The target is the YozE SAM-like domain-containing protein from Sphingomonas, or possibly one domain of it.

Target sequence: MQQQFGGWLVTQKGRIDWIGQLADSAARDPRFPQRADPDGVRAHLIARGADGDMFEMLDDAEREWRRGA

Starting binder sequence: SLEEEARRRLFRRAFPVIRREIRAFWEAVREPISDERLDQIAERLAGRAVSLLGDDLTEAALERAVARLVSKFKEDQGLVIAHQRRERGEPAQ

All structures and binding outcomes described here are computational predictions, and none has been measured experimentally.

The first step mutates binder leucine 45 to valine and leucine 69 to glutamate, and predicted binding is far weaker. Leu45, on helix 2, rests against target Asp53, and Leu69, on helix 3, against target Glu56. The variant cannot be placed reliably. Valine may fall short of its partner and glutamate may be repelled, but the effects cannot be separated. The starting sequence remains the working design.

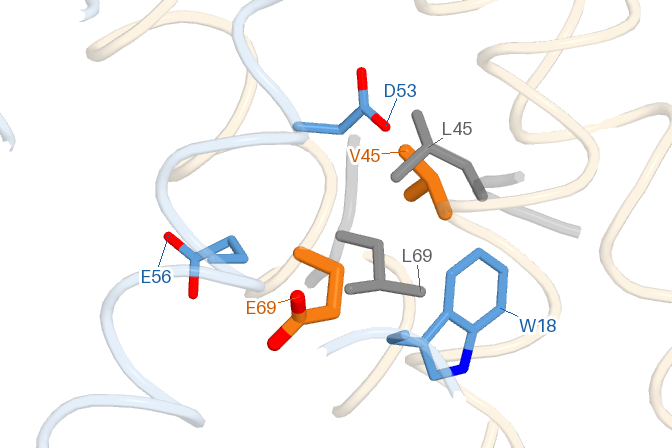
Leucine 45 to valine and leucine 69 to glutamate, with old side chains in gray, new ones in orange and target Trp18, Asp53 and Glu56 in blue. The close-ups each come from a single predicted structure, whose polar contacts are dashed; the text goes by what most predictions agree on, which may be fewer bonds.

Changing arginine 37 to aspartate, arginine 44 to lysine, leucine 69 to lysine and lysine 72 to glutamate makes the modelled interaction much weaker. Binder Arg37 and Lys72 originally form salt bridges with target Asp51 and Asp59, respectively, while binder Arg44 bridges target Asp51 and Asp53. No dependable complex emerges, plausibly because two charge reversals bring acids up to an acidic surface. The mutations are dropped.

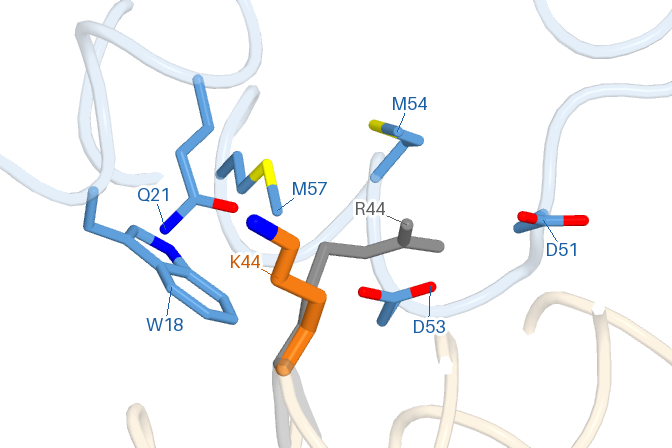
Arginine 44 to lysine, overlaid on the earlier pose near target Asp51 and Asp53.

With leucine 2 to proline, arginine 37 to lysine, arginine 48 to lysine and aspartate 76 to asparagine, the design is predicted to bind better. Binder position 2 has no lasting target contact in either form. Lys37 preserves the salt bridge to target Asp51 and also packs against it. Lys48 retains target Trp18 and Asp60, giving up a bridge to target Glu56 but escaping the like charge of target Arg63. Asn76 loses a salt bridge to target Arg42 while staying against target Gly52 and Phe55.

Elsewhere, binder Arg44 gains target Gln21, while binder Leu69, Lys72 and Val80 lose their contacts with target Glu56, Asp59 and Ile46, respectively. Reduced repulsion may outweigh the losses, although this step credits no single mutation. All four enter the working design.

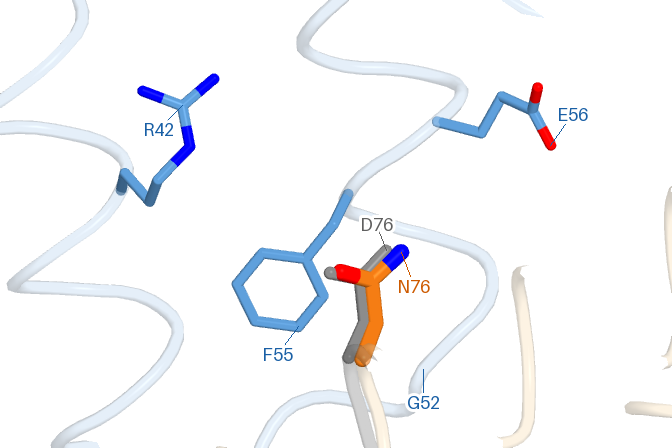
Aspartate 76 to asparagine beside target Arg42, Gly52 and Phe55.

Arginine 44 to glutamate, paired with histidine 83 to phenylalanine, greatly weakens predicted binding and is discarded. Binder Arg44 bridges target Asp51 and Asp53, and binder His83 leans on target Ile46. The variant's placement is uncertain. A carboxylate facing two aspartates is a likely cause, though the larger ring at 83 could contribute.

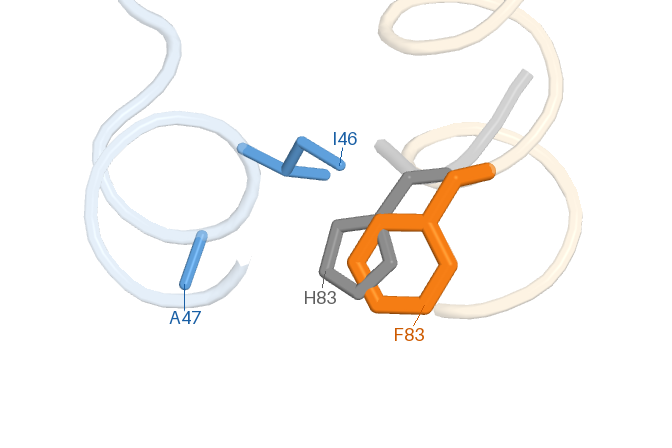
Histidine 83 to phenylalanine, overlaid on the earlier pose near target Ile46 and Ala47.

Mutating alanine 92 to proline leaves predicted binding essentially unchanged. Neither residue at this binder loop position steadily touches the target, and the working design keeps alanine.

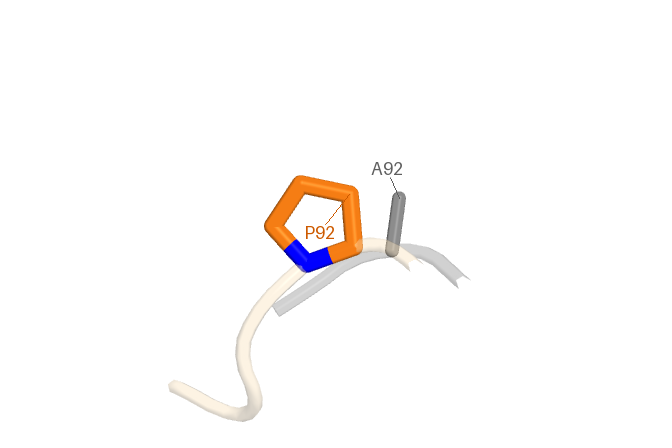
Alanine 92 to proline, with no target residue close enough to show.

The next step takes arginine 23 to leucine and glutamate 75 to valine, and the modelled interaction gets stronger. These binder positions, on helices 1 and 3, make no persistent target contact before or after, so contacts do not explain the gain. Both mutations are carried forward.

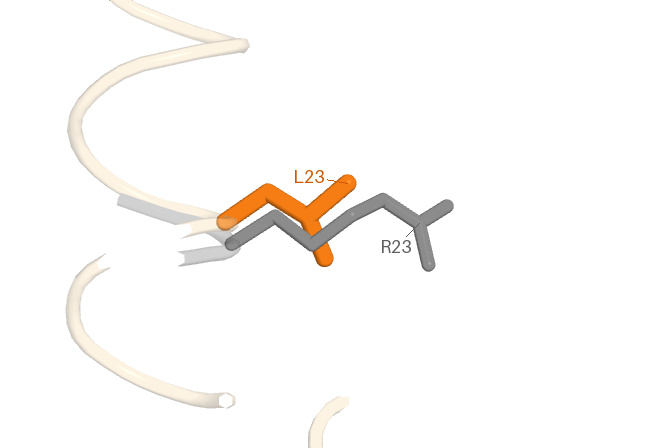
Arginine 23 to leucine, with no target residue nearby.

With arginine 44 to isoleucine, the design is predicted to bind far worse. Arginine lies against target Gln21 and Met57 and pairs with target Asp51 and Asp53, whereas isoleucine only packs against target Trp18 and Asp53. Binder Ile41, Phe73 and Asn76 also lose packing along target Asp51 to Asp53, despite new contacts from helix 3 elsewhere. Arginine, which is retained, appears to anchor this acidic stretch.

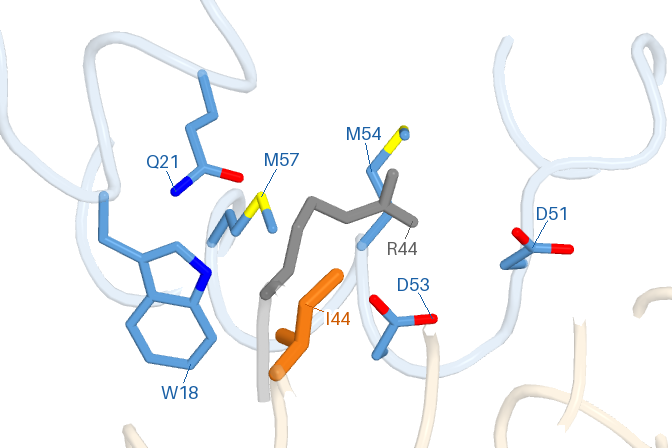
Arginine 44 to isoleucine among target Trp18, Gln21, Asp51 and Asp53.

Changing arginine 44 to glutamine makes predicted binding weaker. Glutamine hydrogen-bonds to target Trp18 and Gln21, which may explain why it costs less than isoleucine. Being neutral, however, it replaces neither salt bridge, and the same neighboring contacts disappear. Arginine again stays.

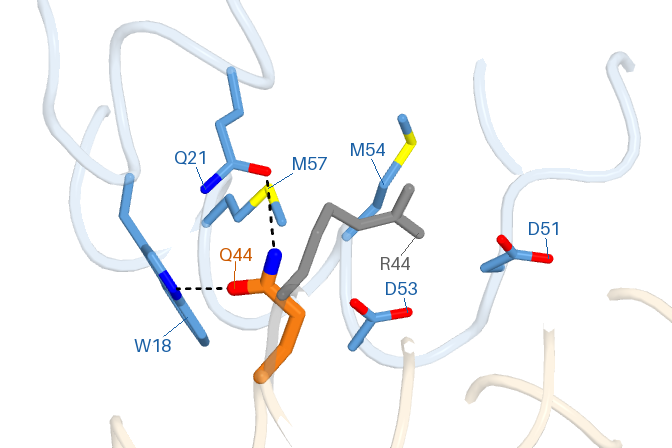
Arginine 44 to glutamine among target Trp18, Gln21, Asp51 and Asp53.

Returning asparagine 76 to aspartate weakens the modelled interaction. The side chain keeps target Phe55 but leaves target Gly52, and the original bridge to target Arg42 does not reappear. Gains elsewhere, including a bridge from binder Lys72 to target Asp59, do not compensate. This isolated comparison favors keeping asparagine, perhaps because a neutral amide better suits the acidic surroundings.

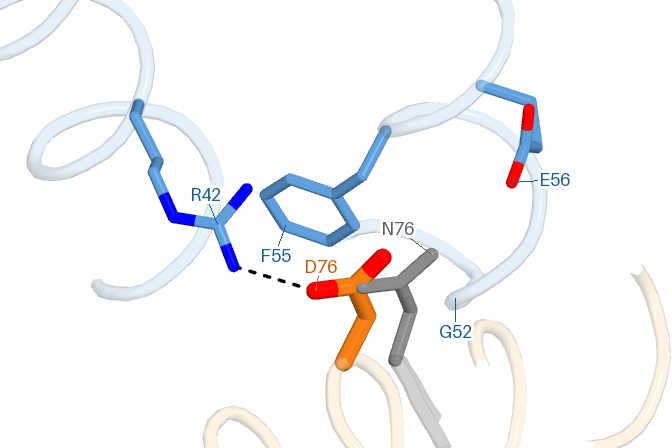
Asparagine 76 to aspartate beside target Arg42, Gly52, Phe55 and Glu56.

After mutation of tryptophan 26 to phenylalanine, predicted binding is stronger. Neither ring on binder helix 1 holds a target contact, but binder Gln84 gains a hydrogen bond to the backbone of target Ile46. The smaller ring may let the helices settle differently, an indirect effect that remains an inference. Phe26 joins the working design.

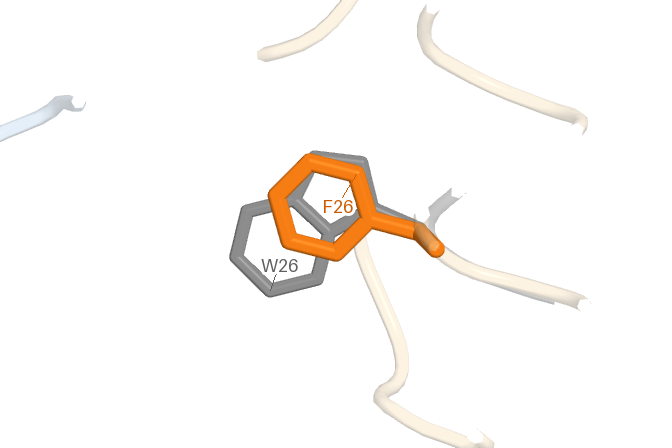
Tryptophan 26 to phenylalanine, with no target residue within range.

Leucine 69 to isoleucine together with valine 80 to threonine gives much weaker predicted binding. Binder Leu69 only grazes target Trp18 and Glu56, while isoleucine settles against the latter. Thr80 keeps target Gly49 but trades packing against target Phe55 for a hydrogen bond to the backbone of target Ala50. Binder Arg44 also loses its bridge to target Asp51, and binder Lys48 approaches the positive target Arg63. The new contacts seem a poor exchange, and neither mutation is kept.

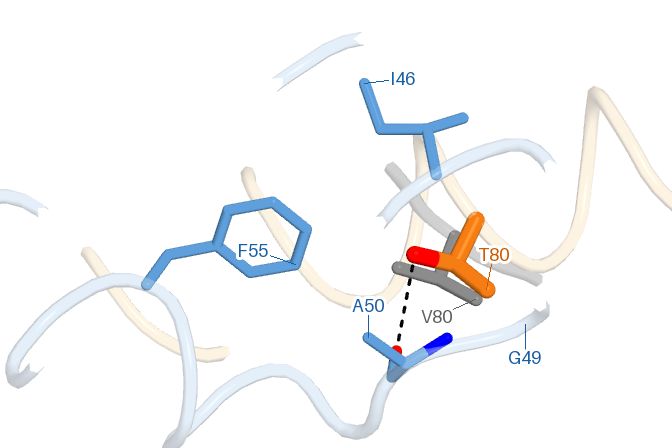
Valine 80 to threonine near target Gly49, Ala50 and Phe55.

A variant with asparagine 76 to isoleucine and glutamine 77 to asparagine is predicted to bind much worse and is set aside. Both original binder residues touch target Gly52, with Gln77 hydrogen-bonding to its backbone. No trustworthy arrangement is found afterward. The shorter amide may miss that backbone, and branched isoleucine may hinder a close approach.

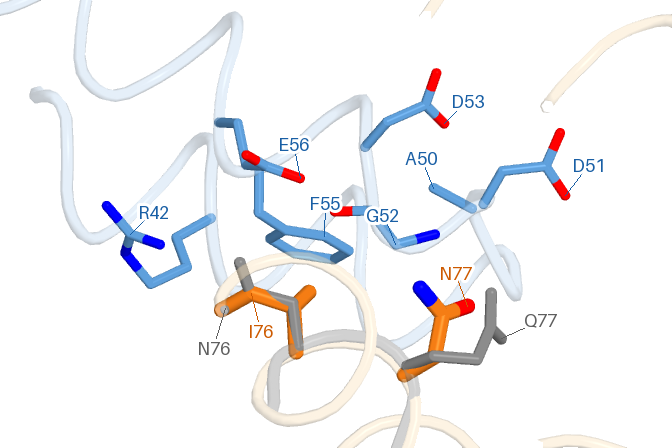
Asparagine 76 to isoleucine and glutamine 77 to asparagine, overlaid on the earlier pose near target Gly52 and Phe55.

On changing leucine 69 to phenylalanine and phenylalanine 73 to glutamine, the modelled interaction becomes far weaker. Binder Leu69 is peripheral, but Phe73 covers target Gly52 and Asp53 and shares a backbone hydrogen bond with target Glu56. Losing that ring, or adding bulk at 69, could explain why the variant has no well-defined binding mode. The working design stands.

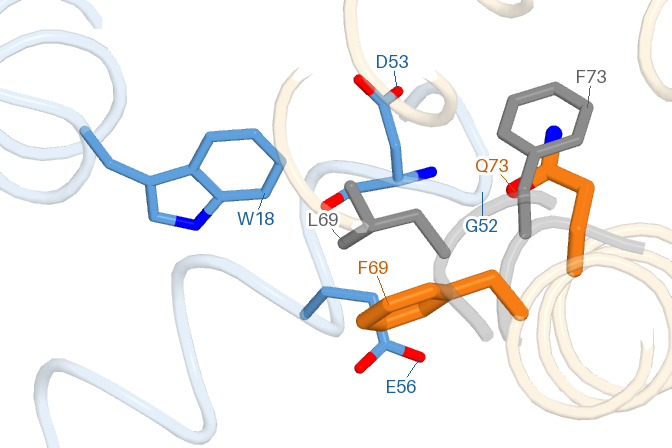
Leucine 69 to phenylalanine and phenylalanine 73 to glutamine near target Trp18, Gly52, Asp53 and Glu56.

Another step combines arginine 44 to lysine, leucine 45 to valine, leucine 69 to lysine and asparagine 76 to valine, and predicted binding weakens sharply. The complex is too uncertain to assign new contacts. The mutations may disturb binder Arg44's paired bridges, Leu45's packing against target Trp18 and Asp53, and Asn76's fit against target Gly52 and Phe55. None is adopted.

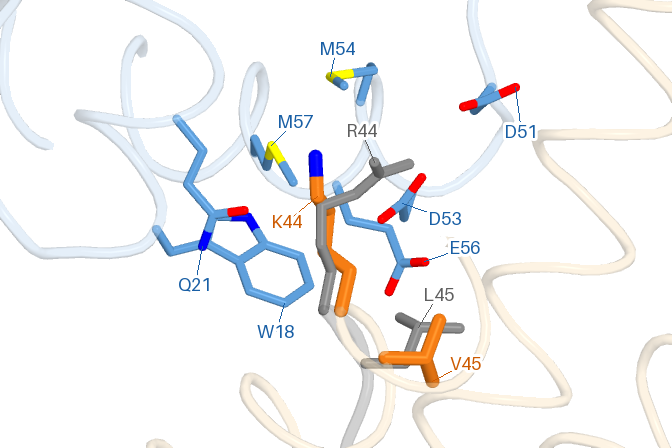
Arginine 44 to lysine and leucine 45 to valine, overlaid on the earlier pose near target Trp18, Asp51 and Asp53.

With arginine 44 to lysine and lysine 72 to histidine, the design is predicted to bind worse. Lys44 touches target Trp18 and Met57 and bridges target Asp53, but no longer Asp51. His72 keeps the packing against target Glu56 and adds a hydrogen bond, while binder Leu45 and Phe73 lose contacts. Lysine's single amine probably spans two carboxylates less well than arginine's broad guanidinium, though histidine may share responsibility. Both mutations are dropped.

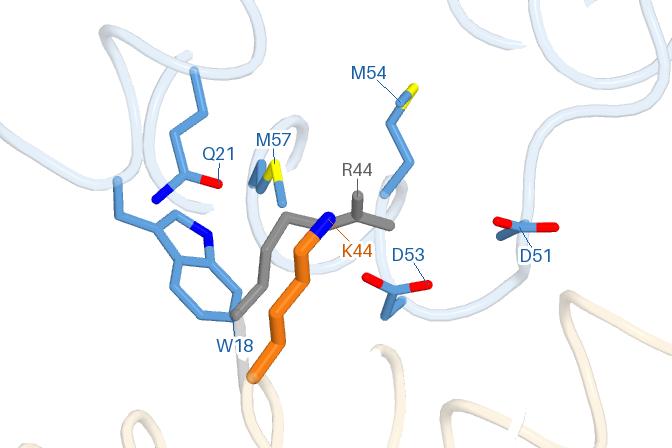
Arginine 44 to lysine among target Trp18, Asp51, Asp53 and Met57.

Mutating phenylalanine 73 to leucine and histidine 83 to phenylalanine makes the modelled interaction much weaker, and neither is retained. The variant lacks a reliable placement. Leucine may cover target Gly52 and Asp53 less well than a flat ring, or phenylalanine may fit poorly where histidine meets target Ile46.

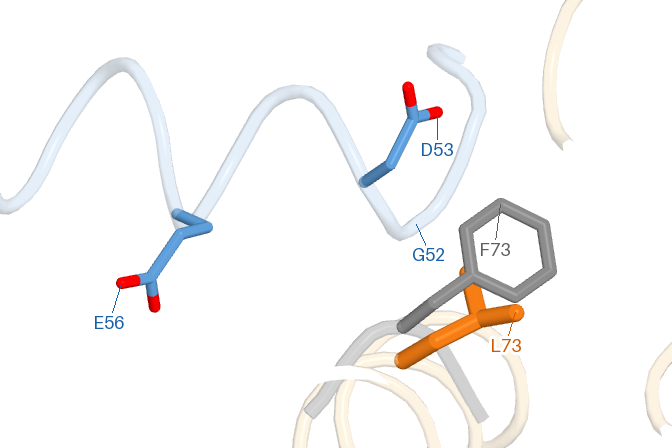
Phenylalanine 73 to leucine beside target Gly52, Asp53 and Glu56.

For lysine 48 to tyrosine with glutamine 84 to threonine, predicted binding is far weaker. Tyr48 still touches target Trp18, but a hydrogen bond replaces the salt bridge to target Asp60. Thr84 loses glutamine's bonds to the backbone of target Ile46 and Ala47, and binder Phe73 loses its backbone bond with target Glu56. Lost charge and shorter reach may both matter, and the working design is unchanged.

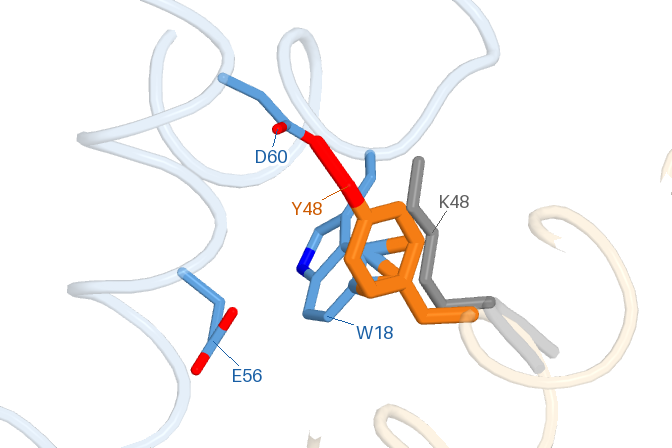
Lysine 48 to tyrosine near target Trp18, Glu56 and Asp60.

The best design overall carries Pro2, Leu23, Phe26, Lys37, Lys48, Val75 and Asn76, and is predicted to bind far better than the starting binder.

Final binder sequence: SPEEEARRRLFRRAFPVIRREILAFFEAVREPISDEKLDQIAERLAGKAVSLLGDDLTEAALERAVARLVSKFKVNQGLVIAHQRRERGEPAQ

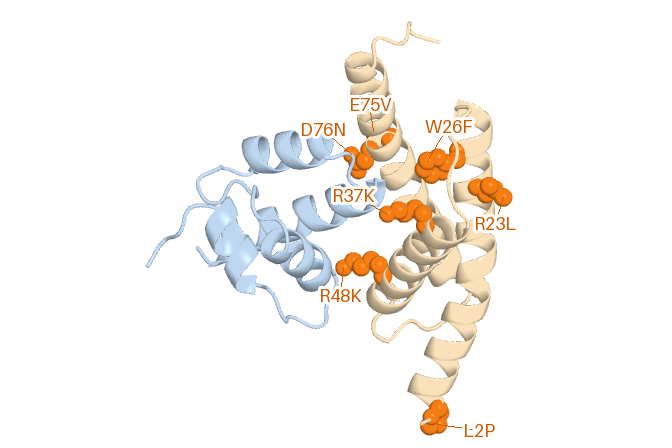
The final complex, with the target in pale blue, the binder in pale orange and side chains that differ from the start as orange spheres.

The predictions favor a binder whose helix 2 presents positive charges to the target's aspartates. The clearest preference is for Arg44, which spans target Asp51 and Asp53. Binder Lys37 and Lys48 pair with target Asp51 and Asp60, supported by nonpolar packing from binder Ile41 and Leu45.

On helix 3, they favor a neutral amide at 76 against target Gly52 and Phe55. The other preferences there rest on combined mutations and are less certain: aromatic Phe73 over target Gly52 and Asp53, nonpolar Val80 against target Phe55, Lys72 beside target Glu56, His83 beside target Ile46, and glutamines at 77 and 84 long enough to reach the target's backbone. The predictions argue against placing acids opposite this acidic face, replacing binder Arg44, or shortening the side chains that reach the target's backbone. Positions away from the interface also deserve attention, since mutations there can strengthen predicted binding without a direct contact.